Side-chain substitutions in a minibinder against a Peronospora matthiolae gag domain

The starting design is a 73-residue helical minibinder set against a retrotransposon gag domain-containing protein from Peronospora matthiolae. All structures and binding effects described here are computed estimates, which only experiment could confirm.

Target sequence: MHSRRPETLKIDISKYRGVEEDSLLRWFVELDDAMRARRIDDGNMQVAFAQSNLAGRAKTWALRLKLHDPYAFGSLEVFKSRLRQTFQPPRAEFRARTELLKLKQGKRDVHA

Starting design: MDAEMQIFYNWVMDFEDDGELAELLKEALENYEKKKKSGSELSSYEERMYKVLKEAFAEIKKRLAENGGSENQ

The binder's first helix lays I7 against target M45, F8 against K66 and V12 against L63, while W11 lies among target Q51, K59, A62 and L63. In the following loop, D14 forms a salt bridge with target K59, and F15 covers T60 and L63. The second helix meets target R64 through L24 and E27, and target L67 through L25 and A28. Farther along, binder S43, Y45, E46 and M49 gather around the target loop bearing P70 and Y71, and binder L53 reaches back to L67.

Each trial makes one substitution in the current lead, which is initially the starting design.

Trial 1. A22G leaves predicted binding unchanged. Neither alanine nor glycine at this second-helix position keeps in contact with the target, so the missing methyl group takes nothing from the interface. Alanine stays.

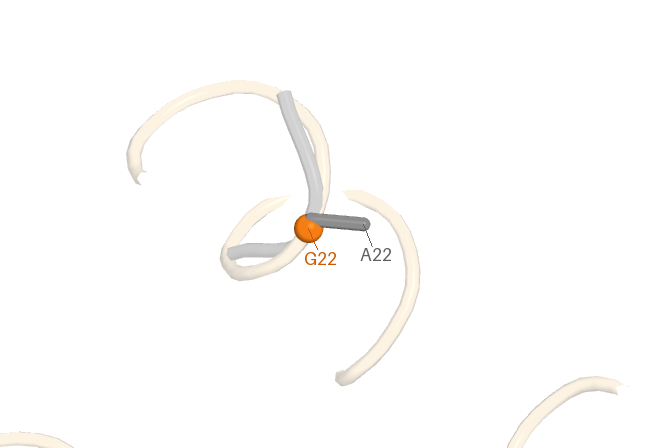
The A22G site, with no target residue near enough to draw; in all close-ups the old side chain is gray, the new one orange and target residues blue. Throughout, dashed lines are the polar contacts of just the one model drawn; the description keeps to bonds found in a majority of the models.

Trial 2. With L24S, the design ranks about level with the current lead. Leucine in the second helix rests against target R64, whereas serine only grazes R64 and L67. The leucine contact appears to contribute little, but serine offers no advantage and is not kept.

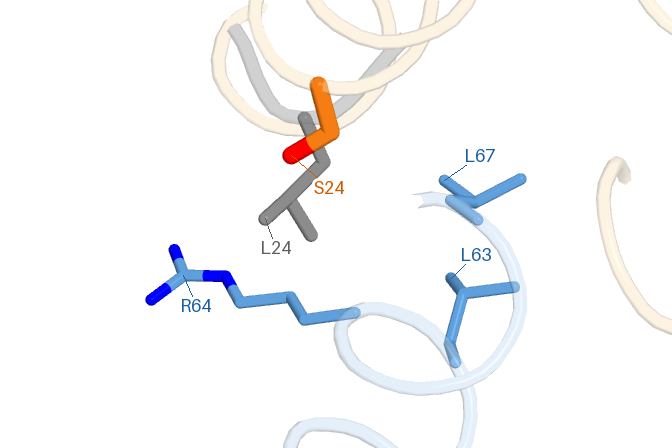
L24S beside target L63, R64 and L67.

Trial 3. F15S is predicted to stabilize the complex and gives a new lead. The loop gives up phenylalanine's contacts with target T60 and L63, and serine merely brushes K59. Elsewhere, binder W11 gains a hydrogen bond to the backbone of target L54, while binder M49 loses its contact with P70. Removing the ring may let the first helix settle more favorably.

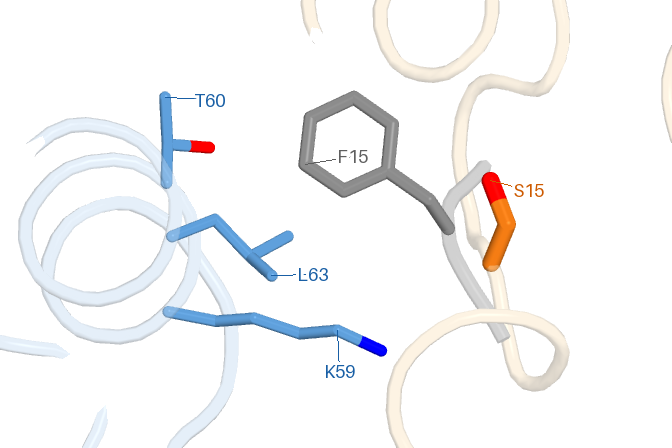
F15S with target K59, T60 and L63.

Trial 4. Predicted affinity is lower with W11Q, which is discarded. Tryptophan in the first helix lies against target Q51, S52, K59, A62 and L63 and hydrogen-bonds to the backbones of Q51 and L54. Glutamine keeps the Q51 bond but loses the L54 bond and the packing against K59, A62 and L63. A flexible amide probably covers this surface less well than a flat ring.

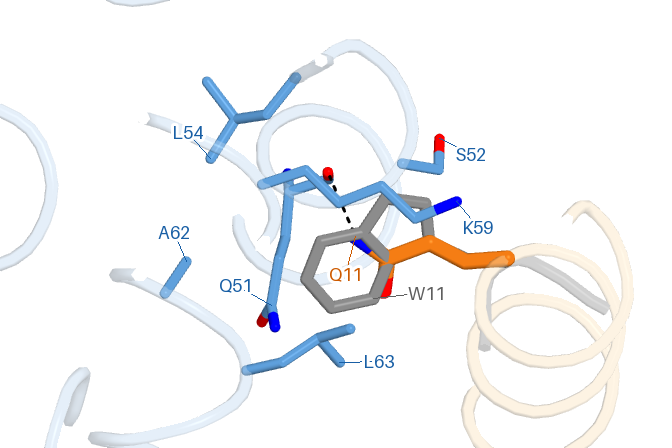
W11Q among target Q51, S52, L54, K59, A62 and L63.

Trial 5. Y45W ranks lower, so tyrosine remains. In the third helix, tyrosine sits against target P70 and Y71; tryptophan retains P70 but trades Y71 for K66. The larger ring seems a poorer match for this target loop.

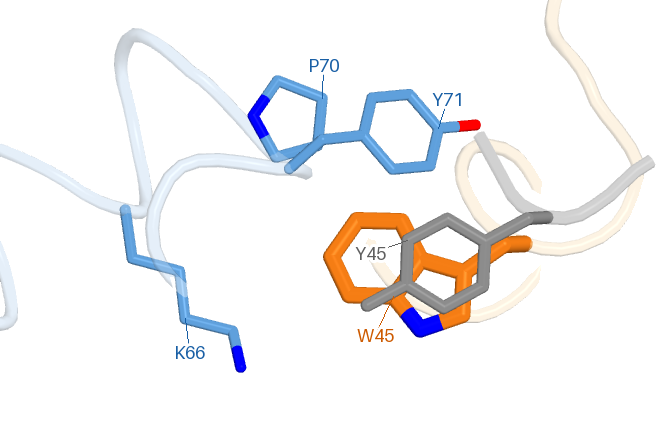
Y45W beside target K66, P70 and Y71.

Trial 6. V12I makes no appreciable difference to predicted binding and is set aside. In the current lead, this first-helix valine only skims target K59 and L63, and the similarly branched isoleucine does likewise. A salt bridge appears between binder E20 and target R64 without lifting the ranking.

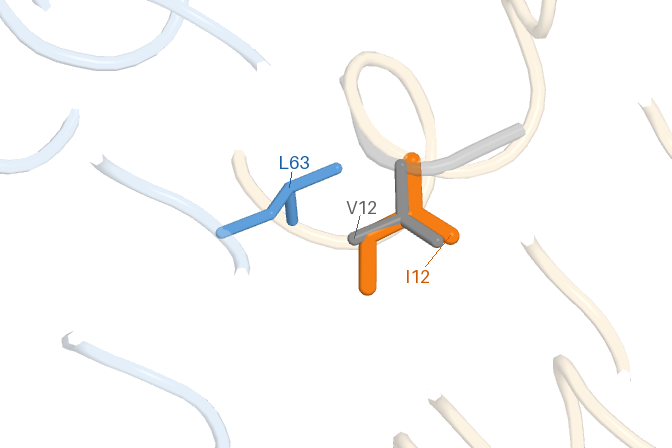
V12I next to target L63.

Trial 7. Predicted affinity holds steady with Y32W. Tyrosine in the second helix lies at the fringe of target L67 and P70, whereas tryptophan presses against P70 and hydrogen-bonds to the L67 backbone. The closer contact brings no evident benefit, and the substitution is dropped.

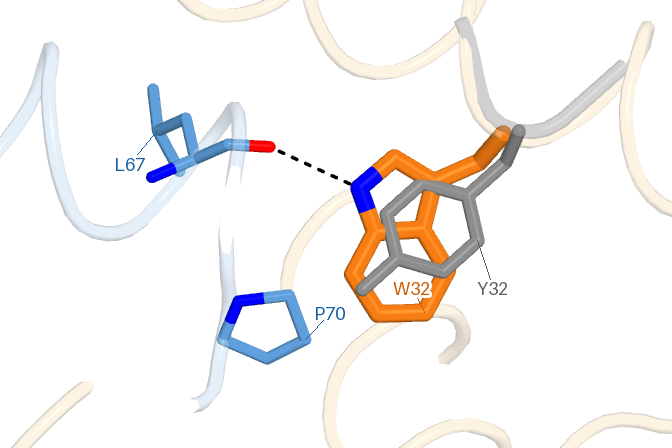
Y32W near target L67 and P70.

Trial 8. W11P is predicted to destabilize the complex severely and is rejected. Proline touches target S52 and preserves the main-chain hydrogen bond to K59, but tryptophan's other packing and its bonds to Q51 and L54 disappear. Proline also lacks a backbone NH and may distort the first helix, which could explain why it fares worse than glutamine.

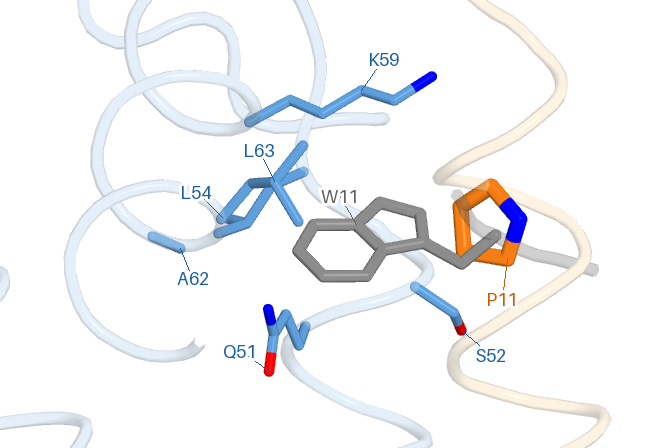
W11P among target Q51, S52, L54, K59, A62 and L63.

Trial 9. E46D ranks alongside the current lead and is not adopted. Both acids lie against target Y71 from the third helix. The shorter aspartate also hydrogen-bonds to it, and binder Y45 gains a bond to the target P70 backbone. Such exposed bonds may do little more than replace bonds to water.

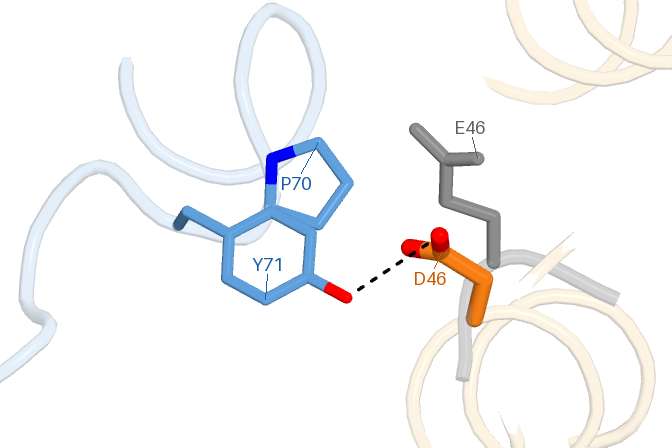
E46D beside target P70 and Y71.

Trial 10. Predicted binding is improved by V12A, which is carried forward. Valine makes glancing contact with target K59 and L63, alanine with L63 alone, and binder Y45 gains the bond to the target P70 backbone. That bond also accompanied E46D, so the contacts do not readily explain the gain. Alanine may help because it favors a helix more than the beta-branched valine and isoleucine do.

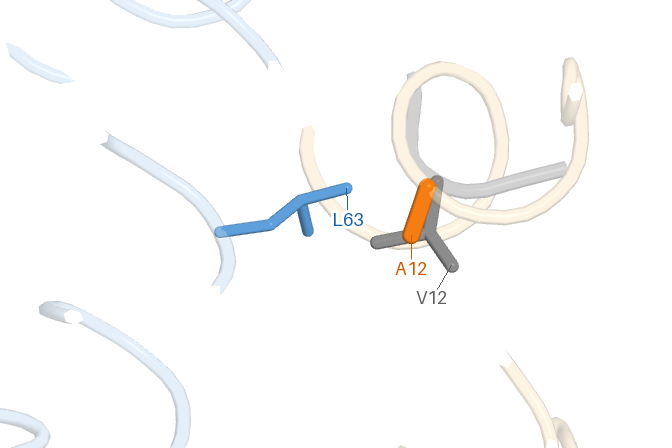
V12A next to target L63.

Trial 11. A28M leaves predicted affinity about the same, and alanine is retained. From the second helix, methionine extends alanine's contact with target L67 to K66. Binder L24 gains contact with target L63, and binder E27 and N31 engage L67. However, binder L53 loses L67 and Y45 loses its bond to the P70 backbone, so gains and losses may cancel.

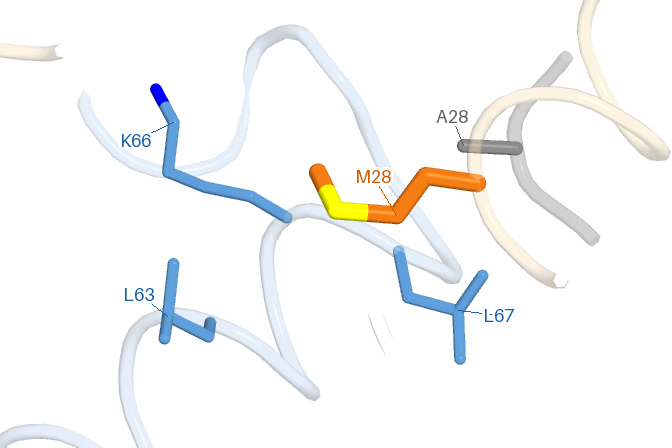
A28M with target L63, K66 and L67.

Trial 12. With W11H, predicted binding is essentially unchanged, and tryptophan stays. Histidine gives up target A62, L63 and the L54 bond, but lies against Q51, S52 and K59 and hydrogen-bonds to the backbones of Q51 and S52. Binder F8 gains contacts with target Q51 and L67, while Y45 loses its P70 bond. Taken with glutamine and proline, this suggests that the site suits an aromatic ring able to donate a hydrogen bond.

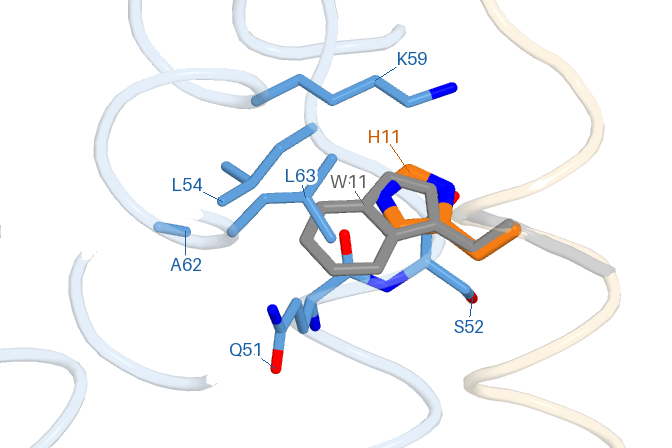
W11H among target Q51, S52, L54, K59, A62 and L63.

Trial 13. E4Q ranks far lower and is rejected. The first-helix glutamate only lightly touches target N44, M45 and A48, and glutamine brushes N44 alone. Other contacts vanish too: binder A3 with target M45, and the hydrogen bonds from binder W11 to L54 and from binder Y45 to K66. Since the two side chains are similar in size, the negative charge may help position the helix, although E4 shows no salt bridge to the target.

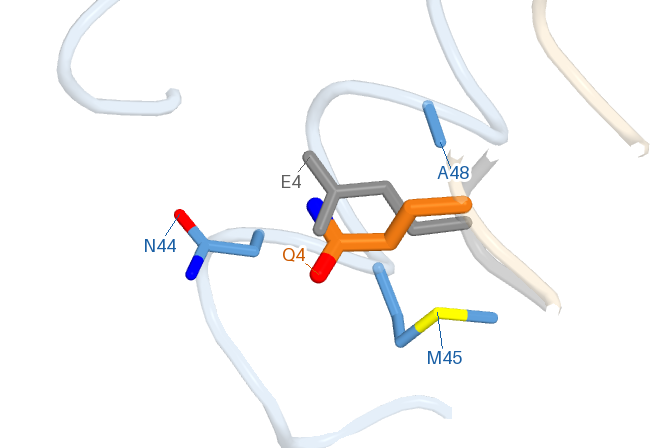
E4Q near target N44, M45 and A48.

Trial 14. Predicted affinity is much lower with I7T, so isoleucine remains. In the current lead it rests on target A48, while the smaller, more polar threonine finds no lasting partner. Binder A3, W11 and Y45 lose the same contacts as with E4Q, suggesting that this hydrophobic side chain helps seat the whole binder.

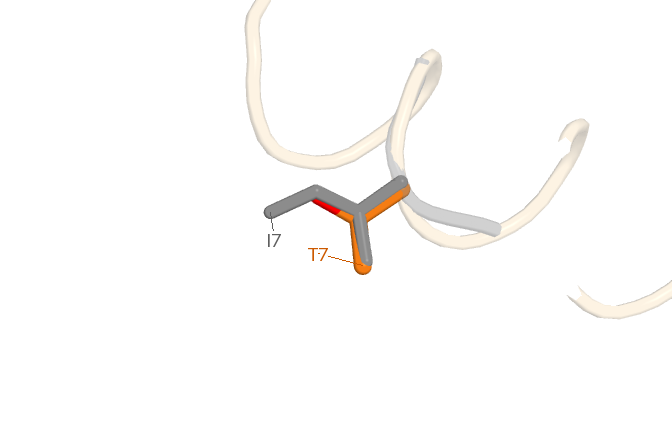
I7T, with the old binder superimposed on the new pose and no target residue near enough to draw.

Trial 15. L24M is predicted to stabilize the complex and joins the current lead. Methionine keeps leucine's contact with target R64 and also reaches L63. Given that serine was neutral here, the benefit plausibly comes from the extra reach of a flexible, nonpolar chain.

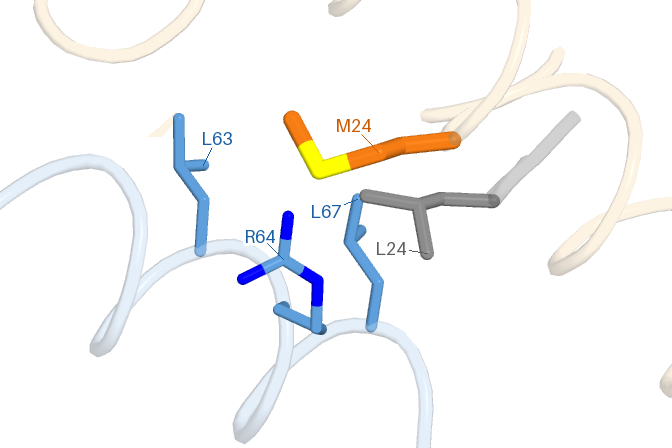
L24M beside target L63, R64 and L67.

Trial 16. M49F ranks about the same and is not kept. Methionine in the third helix scarcely reaches target K66, whereas phenylalanine fits against K66, L67 and P70. Binder Y45 loses its bond to the P70 backbone, which may offset the added packing.

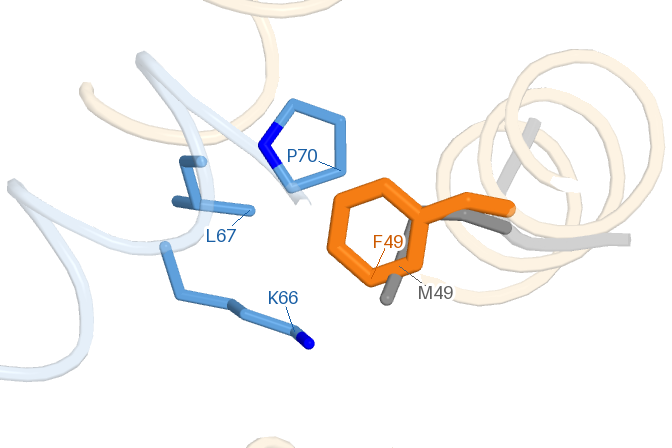
M49F with target K66, L67 and P70.

Trial 17. Predicted binding is unchanged by E16Q, and glutamate stays. Either residue in this binder loop just skirts target G56, so the charge here appears to matter little.

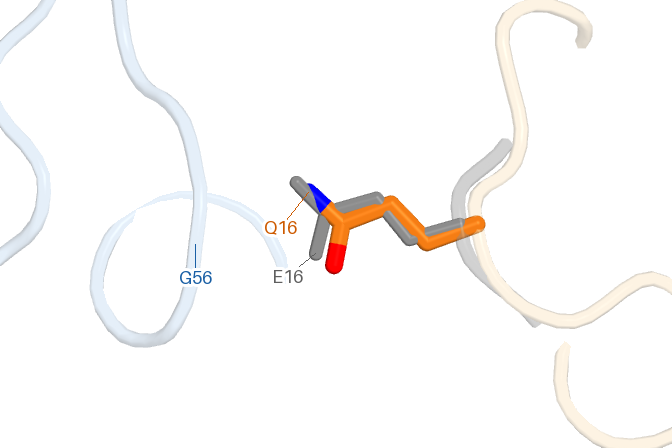
E16Q near target G56.

Trial 18. E4H sharply reduces predicted binding and is discarded. Of glutamate's light contacts with target N44, M45 and A48, histidine keeps only M45. Binder F8, A12 and M49 gain contacts with target L67, L63 and P70, respectively, but binder A3 loses M45 and W11 loses S52 and its L54 bond. As with glutamine, removing the acid seems to unsettle the first helix.

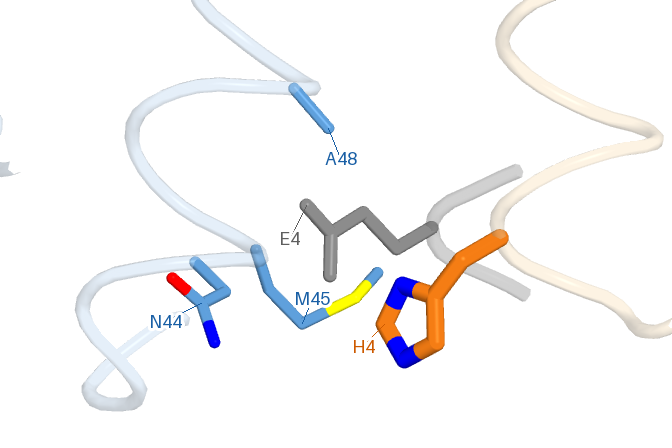
E4H near target N44, M45 and A48.

Trial 19. A12M ranks level with the current lead, which keeps alanine. Where alanine grazes target K59 and L63, methionine sits firmly against L63, though binder W11 loses contact with target A62. Methionine also favors helices, supporting the inference that avoiding a beta branch matters more here than small size.

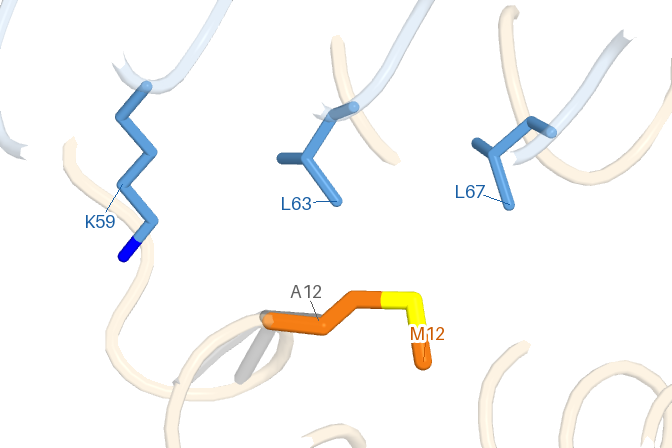
A12M with target K59, L63 and L67.

The best design combines V12A, F15S and L24M. It ranks far higher than the starting design, and its interface is predicted with confidence.

Final design: MDAEMQIFYNWAMDSEDDGELAEMLKEALENYEKKKKSGSELSSYEERMYKVLKEAFAEIKKRLAENGGSENQ

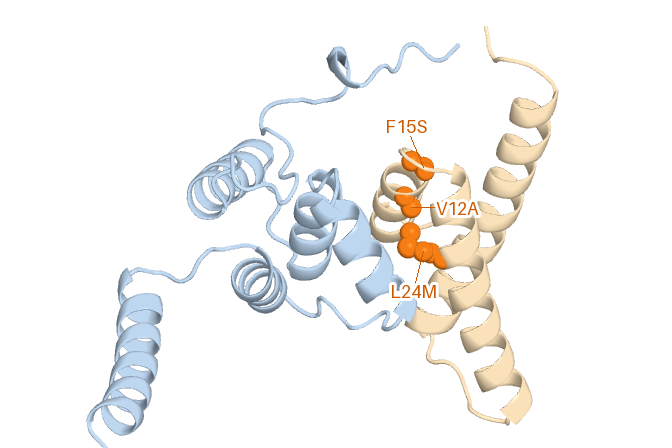
The whole final complex, with the target pale blue, the binder pale orange and the side chains that differ from the start shown as orange spheres.

For this target, the predictions favor a well-seated first helix: glutamate at binder position 4, hydrophobic isoleucine at 7 against target A48, and tryptophan or histidine at 11, donating hydrogen bonds to the target backbone around Q51. They prefer a helix-forming alanine or methionine at 12, serine over phenylalanine at 15, methionine at 24 against target L63 and R64, and tyrosine at 45 against target P70 and Y71. The modelled interface also uses binder F8 against target L63 and K66, binder L25, A28 and L53 around target L67, and a salt bridge from binder E20 to target R64. Of these positions, only 28 was varied.

The predictions argue most strongly against removing the acid at binder position 4, or placing threonine at 7 or proline at 11. They also disfavor glutamine at 11 and tryptophan at 45. Larger side chains at 28, 32 and 49 add contacts without improving predicted affinity.